# Antibody variants against antibiotic biosynthesis monooxygenase

The target, antibiotic biosynthesis monooxygenase from Gammaproteobacteria: MITRIRQGRTRPGQAGEYEPLLLEHVFPEIAARALSGWLGYELLRRERSHEVEFVTIMHFDDQAALHTFDHLDGSAEGVPPEARTLLAHFDSLSSHYRTVAVRAGGHTT

The starting antibody Fv, with heavy (HC) and light (LC) chains each numbered sequentially: VH: QVQLVQSGAEVKKPGASVKVSCKAFGYNFTKGHMHWVRQAPGQGLEWVGWILPSRGFTNYAQKFQGRVTMTRDTSISTAYMELSRLRSDDTAVYYCARFGIVFPDDQIWGQGTMVTVSS VL: DIQMTQSPSSVSASVGDRVTIACRASESIGRYLNWYQQRPGKAPQLLIYAADKLKSGVPSRFSGSGSGTDFTLTINSLQPEDFATYYCQQSWEPPLTFGGGTKLEIK

Modelled complex:
């Protein structure tokens, strides 16, 4: 499993436009393509003094699945202009990790 | 069939306003942005702005600020561009185009609407 | 605003020729560049996005390259249907500006 991560921080007052852009448009558009080996996403939010930090996380079966997504992606590394205009800062490149372990806590098996 | 169908040609006097419509067929109108692009006769393409139909968020090129208003009616899957205080150099074909946010190969263009401003 | 400069403004070529069209941005746009083809009386159509990615269904004789400020569109082995006007467009930040266009004419 490959985990793809990108961080961005919105300008003050822009999180109200940015969050629904991701949840209602960006991720649903990706999901609708039904790309083989795209496993889904996580969206993290953290309030800061004058910015709101978002972390976008996508999960892929393997490198081939990630490469398929990167090949189709119209914004070089997944920050489209509609999203970028709302950001004060963002990672110019996504980070890619081999997922070594995932563990659910406190669940009975 | 996925398509965008625009309203018919318009002839206007300087100082008037024009409102061009763009009706979506065969896809979810609330997905992605609707862009407006114009082309004066014998000239290049000029980006006017976008609207996000789901939320109504807009972005206009500075040269049109204060003269352009982009709206939509999601109940009839229709976007609108209104341009006021028309001048002769606003004579152009006005295109609507739907762009995907992540995958731009999902683009769909309308047929264009000729707007003629003549004194 | 980011200004996009295309050259040449026109080019005459024969079927089978190779043509290269240049596009320069007034500031770095990374790889956020699209190429469009427009036939007379028709809406523009996307050929290439993200500088070098072919839109689905576009023939492989079209290719794009570049990053930062300098970009090229190359058409190998021109076909009769390729005689049209070509536009670059930056997709880095609004306004999403176009180049002035390059008219490709039959020699």

All structures and effects on binding here are computed predictions, not measurements.

## LC Trp92Glu

What happens when glutamate replaces Trp92 in CDR-L3?

Computed binding goes down, so the starting design remains the running best. Glutamate keeps the backbone hydrogen bond to target Arg84 and adds a salt bridge, but loses tryptophan's packing against Arg84 and Phe90. The charge pair apparently cannot make up for the aromatic surface.

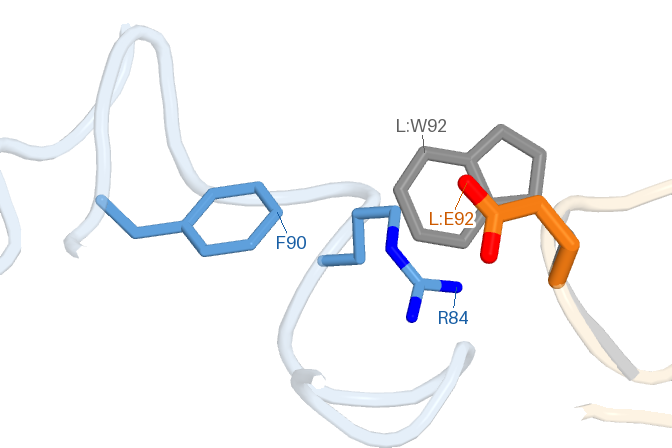
LC Trp92Glu, with the old side chain in gray, the new one in orange, and target Arg84 and Phe90 in blue. Here and below, any dashes link polar atoms that lie close in one sampled model; only those that persist from model to model count as bonds in the text.

## LC Tyr32Lys

How does lysine fare in place of Tyr32 in CDR-L1?

Computed binding goes up sharply, and this variant becomes the running best. Tyrosine lies against target Ser75, Ala76 and Val79, hydrogen-bonding to the backbone there, whereas lysine only grazes Asp73, Gly78 and Val79. Contacts from HC Val102 and Pro104 to target Gly74, and from LC Tyr49 to target Leu72, also disappear. These losses do not explain the gain.

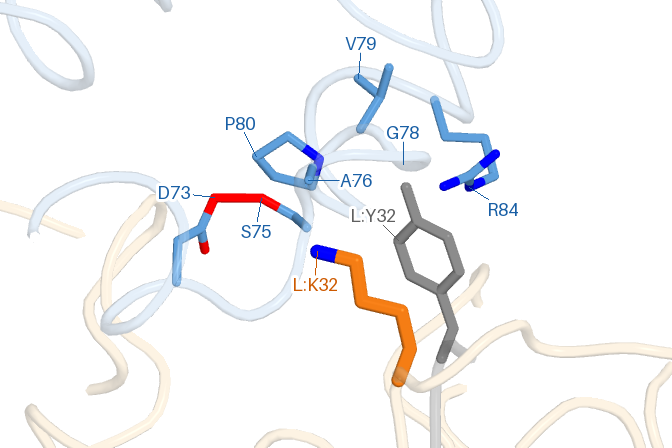
LC Tyr32Lys with target Asp73, Ser75, Ala76, Gly78 and Val79.

## HC Phe57Tyr

Does adding a hydroxyl to Phe57 in CDR-H2 matter?

Computed binding stays about level with the running best, and phenylalanine is kept. Both rings rest against target Glu17, and the hydroxyl finds no new partner.

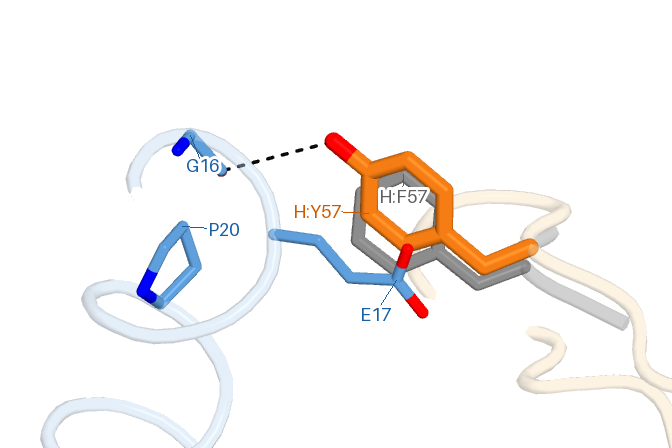
HC Phe57Tyr with target Gly16, Glu17 and Pro20.

## HC Ile101Tyr

What does tyrosine do in place of Ile101 in CDR-H3?

The replacement is computed to be neutral and is set aside. Tyrosine retains isoleucine's packing with target His25, Pro80 and Glu82 and its backbone hydrogen bond to Glu29, while adding packing with Leu21, Val26 and Glu29. HC His35 and Trp50 also gain contacts, but HC Val102 loses its packing against target Val26 and Glu29, so the ring may partly take over its neighbor's role.

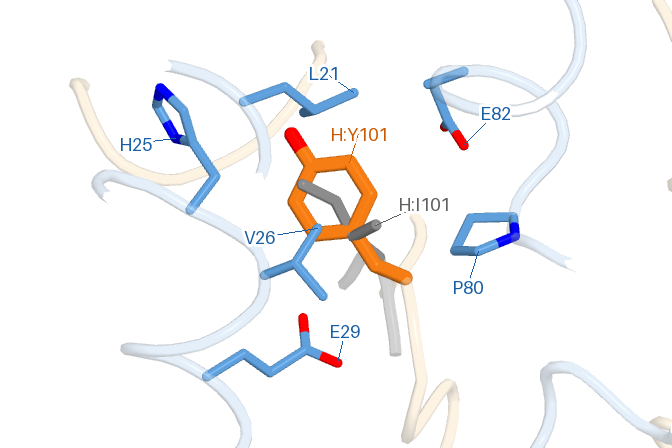
HC Ile101Tyr with target Leu21, His25, Val26, Glu29, Pro80 and Glu82.

## LC Arg31Leu

What if Arg31 in CDR-L1 becomes leucine?

Computed binding hardly moves, and arginine stays. It only brushes target Gly74 and Glu77, and leucine makes no lasting contact, so there seems to be little to lose.

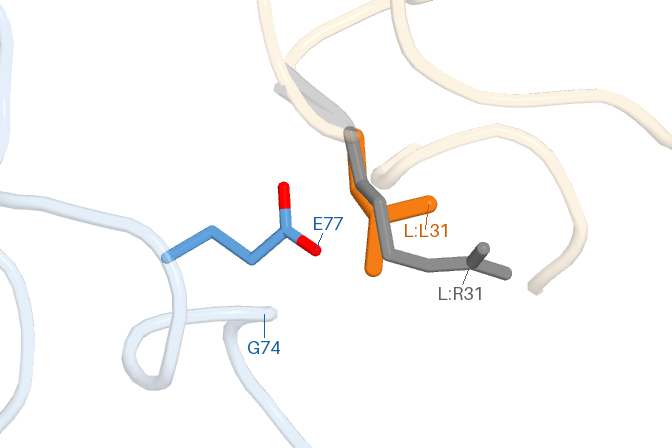
LC Arg31Leu with target Gly74 and Glu77.

## HC Gly100Thr

How does threonine compare with Gly100 in CDR-H3?

The two are about equal in computed binding, so the running best stands. Glycine makes glancing contact with target Glu29 and Glu82. Threonine settles against Glu29, suggesting room for a small side chain but no need for one.

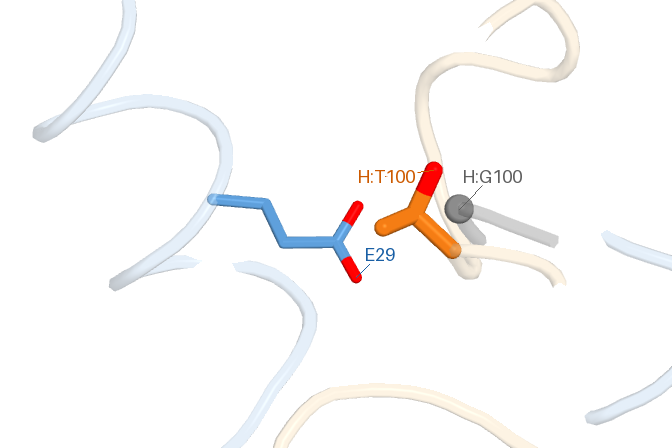
HC Gly100Thr with target Glu29.

## LC Trp92Phe

What does the smaller ring of phenylalanine do in place of Trp92?

It leaves computed binding essentially unchanged and is not carried forward. Like tryptophan, it lies against target Arg84 and hydrogen-bonds to it through the backbone. Taken with the glutamate variant, this suggests that a flat ring against the arginine matters more than ring size.

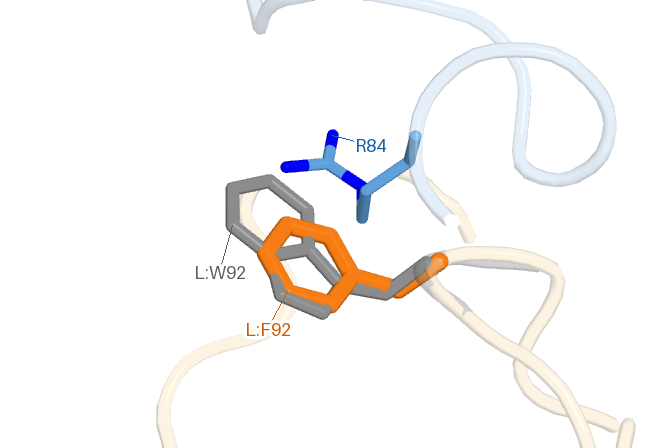
LC Trp92Phe with target Arg84.

## LC Pro94Tyr

What follows from exchanging Pro94 in CDR-L3 for tyrosine?

The replacement is computed to be unfavorable, and proline stays. Proline sits against target Pro81 and Thr85, while tyrosine trades Thr85 for packing and a hydrogen bond with Glu82. HC Trp50 loses its packing against target Pro81 and Glu82, as does LC Leu96 against Pro81. The bulky ring probably disturbs the fit where the antibody chains meet.

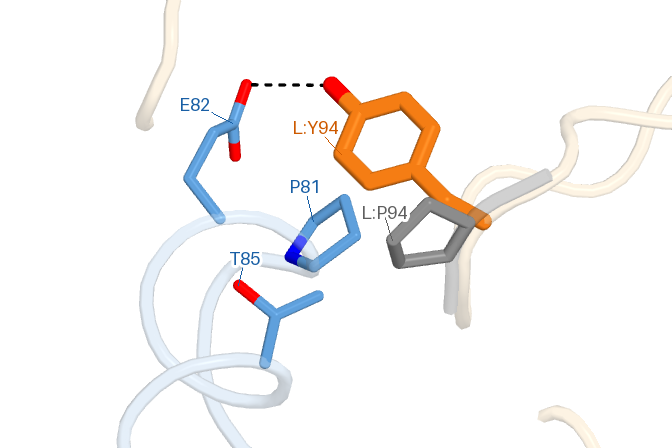
LC Pro94Tyr with target Pro81, Glu82 and Thr85.

## HC Asp105Ala

What happens when Asp105 in CDR-H3 is trimmed to alanine?

Computed binding holds steady, and aspartate is retained. Its salt bridge with target Arg33 disappears, but HC Asp106 forms one instead, and LC Tyr49 gains a hydrogen bond to the backbone of target His71. The neighboring acid may cover the loss.

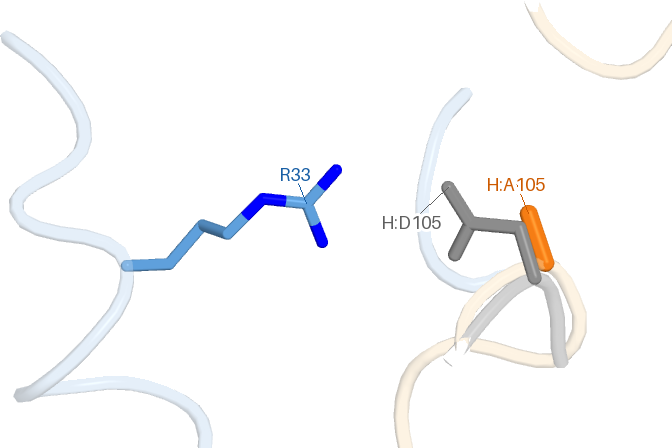
HC Asp105Ala with target Arg33.

## HC Arg55Gln

How does glutamine fare in place of Arg55 in CDR-H2?

This variant is computed to bind about as well as the running best, which stays in place. Arginine touches target Pro20 and forms a salt bridge with Glu24. Glutamine instead hydrogen-bonds to Glu24 and His25, and HC Phe103 picks up target Leu35, apparently an even trade.

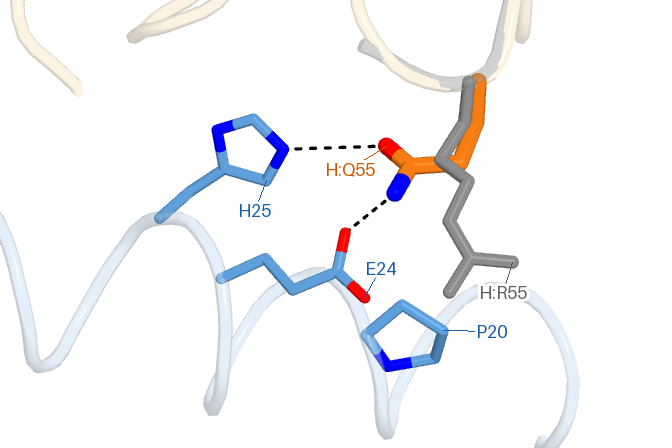
HC Arg55Gln with target Pro20, Glu24 and His25.

## HC Phe57His

And if histidine takes the place of Phe57?

There is no clear change in computed binding, so phenylalanine remains. Histidine rests against target Glu17 just as phenylalanine and tyrosine do, and LC Ala50 gains contact with target Gly74. The position seems to accept rings of differing polarity.

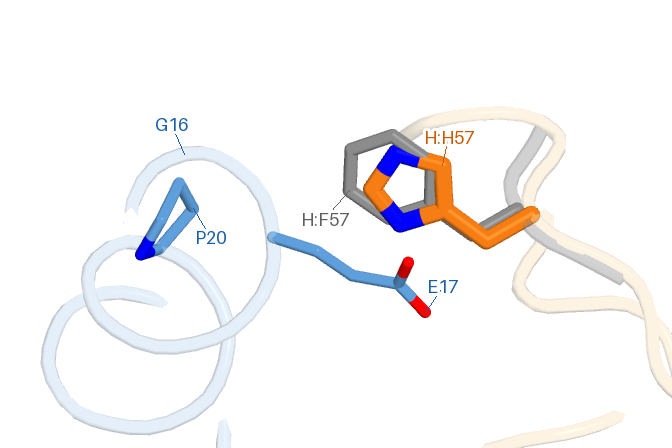
HC Phe57His with target Gly16, Glu17 and Pro20.

## HC His33Ser

What is the effect of shrinking His33 in CDR-H1 to serine?

The replacement is computed to be favorable and joins LC Tyr32Lys in the running best. Histidine leans against target Glu82, whereas serine hydrogen-bonds to it. The backbones of HC Thr30 and Ser54 now bond to target His25, and the Ser54 side chain switches its hydrogen bond from His25 to Glu24. A small hydroxyl suits a carboxylate, and the reduced bulk may let both loops settle against the target helix.

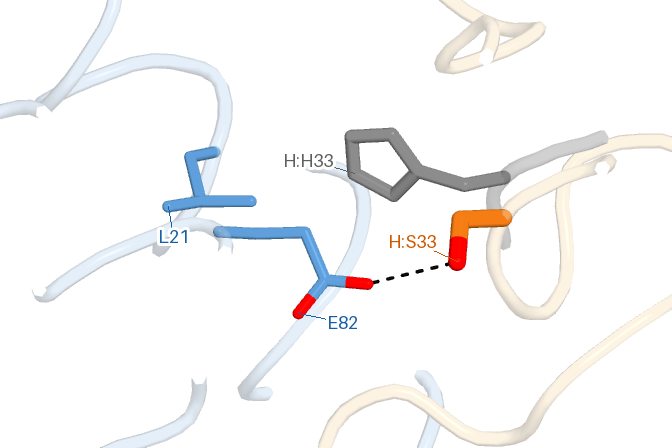
HC His33Ser with target Leu21 and Glu82.

## HC Ser54His

What comes of enlarging Ser54 in CDR-H2 to histidine?

Computed binding is much the same, and serine is kept. Histidine preserves the packing and backbone hydrogen bond with target His25, but swaps the hydrogen bond to Glu24 for packing. Either way of meeting Glu24 appears adequate.

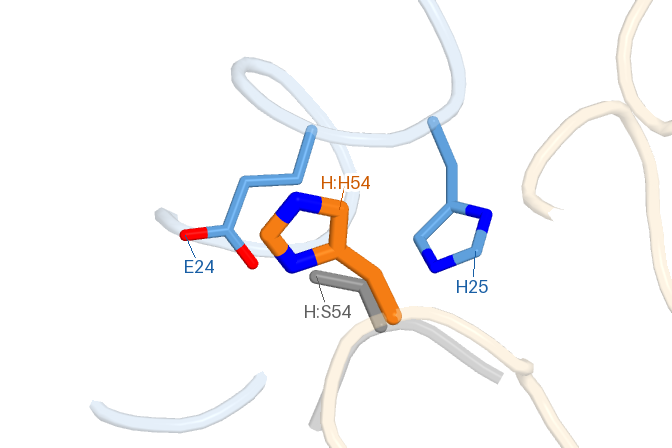
HC Ser54His with target Glu24 and His25.

## HC Ile101Lys

How does lysine compare with Ile101?

Computed binding goes down steeply, so isoleucine stays. Lysine gains a salt bridge with target Glu82 and packing with Leu21, but loses Pro80. HC Ser54 also loses its hydrogen bond to target Glu24, and HC Arg55 its packing there. Since tyrosine is tolerated, a likely cause is the cost of drawing a charge out of water into a partly nonpolar site.

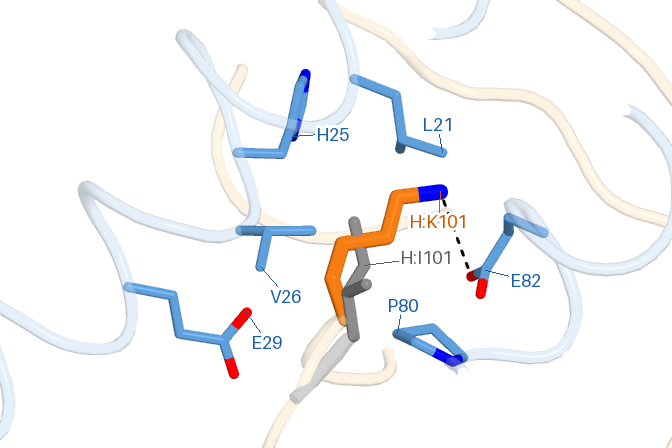
HC Ile101Lys with target Leu21, His25, Val26, Glu29, Pro80 and Glu82.

## HC Gly100Pro

What if rigid proline replaces flexible Gly100?

The computed effect is neutral, and glycine remains. Both residues only skim target Glu29. Elsewhere, HC Lys31 gains packing with target Pro28 and Ala32, and HC Val102 a backbone hydrogen bond with target Gly74, while HC Gly32 loses its bond to target His25. These shifts may cancel out.

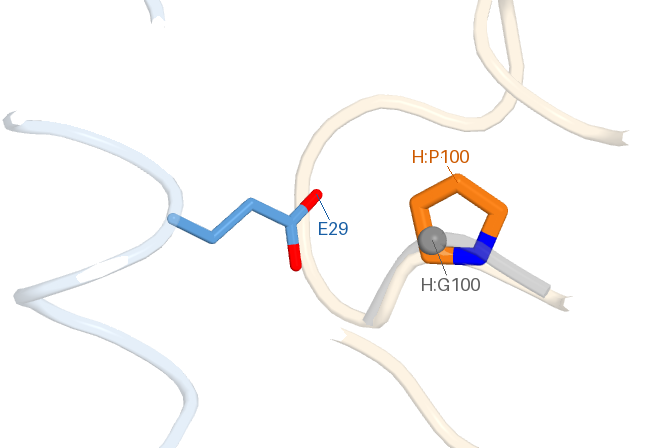
HC Gly100Pro with target Glu29.

## HC Gly100Thr, with HC Ser33 present

How does threonine fare in place of Gly100 now that the running best carries HC His33Ser?

Computed binding is again about unchanged, and the replacement is left out. Threonine presses against target Glu29, which glycine scarcely reaches. HC Asp106 no longer sits close to the like charge of Glu29, but HC Val102 loses target Phe69, perhaps offsetting that relief.

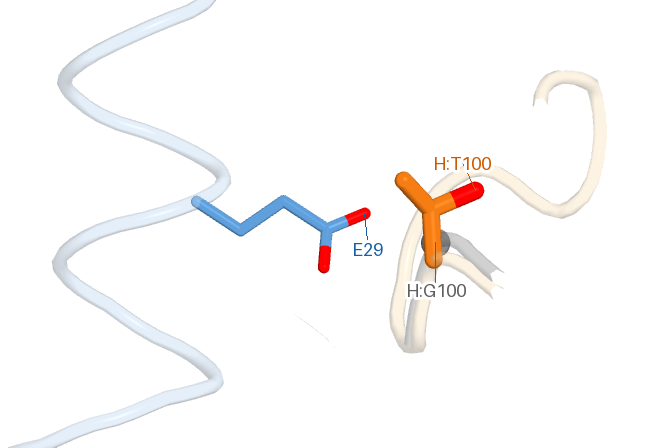
HC Gly100Thr with target Glu29.

## LC Tyr32Lys + HC His33Ser

Which variant ranks highest overall?

LC Tyr32Lys + HC His33Ser does, with computed binding far above that of the starting design and a confidently predicted interface.

Its sequence: VH: QVQLVQSGAEVKKPGASVKVSCKAFGYNFTKGSMHWVRQAPGQGLEWVGWILPSRGFTNYAQKFQGRVTMTRDTSISTAYMELSRLRSDDTAVYYCARFGIVFPDDQIWGQGTMVTVSS VL: DIQMTQSPSSVSASVGDRVTIACRASESIGRKLNWYQQRPGKAPQLLIYAADKLKSGVPSRFSGSGSGTDFTLTINSLQPEDFATYYCQQSWEPPLTFGGGTKLEIK

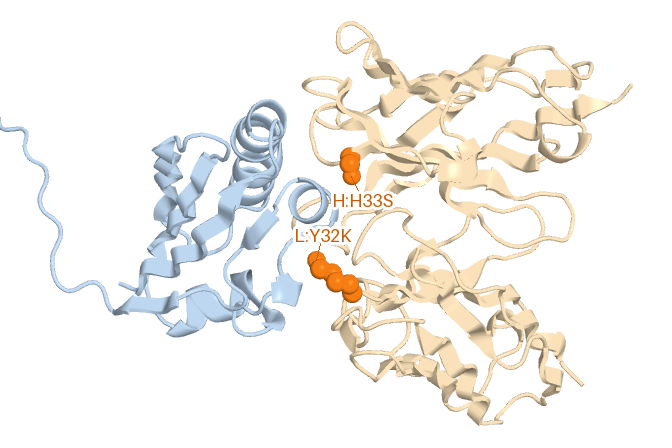
The whole complex, with the target in pale blue, the binder in pale orange, and the side chains of LC Tyr32Lys + HC His33Ser as orange spheres.

## What does this target want from a binder?

The predictions favor an uncharged, largely hydrophobic CDR-H3 tip. HC Ile101, Val102 and Phe103 cover a patch including target His25, Val26, Ile30, Phe69 and Pro80, while their backbones hydrogen-bond to Glu29. Of these positions, only 101 is varied here, and it accepts isoleucine or tyrosine.

Around that core, they favor a small hydrogen-bond donor at HC 33 for target Glu82, an aromatic ring at LC 92 for target Arg84, and compact proline at LC 94, which leaves HC Trp50 and LC Leu96 against target Pro81. Lysine is strongly preferred to tyrosine at LC 32, for reasons the contacts leave open. HC 54, 55, 57, 100 and 105 and LC 31 tolerate the replacements tried, without predicted gain.

The predictions argue against glutamate at LC 92, tyrosine at LC 94 and, above all, lysine at HC 101. Each adds a salt bridge or hydrogen bond while giving up existing packing, and each lowers computed binding.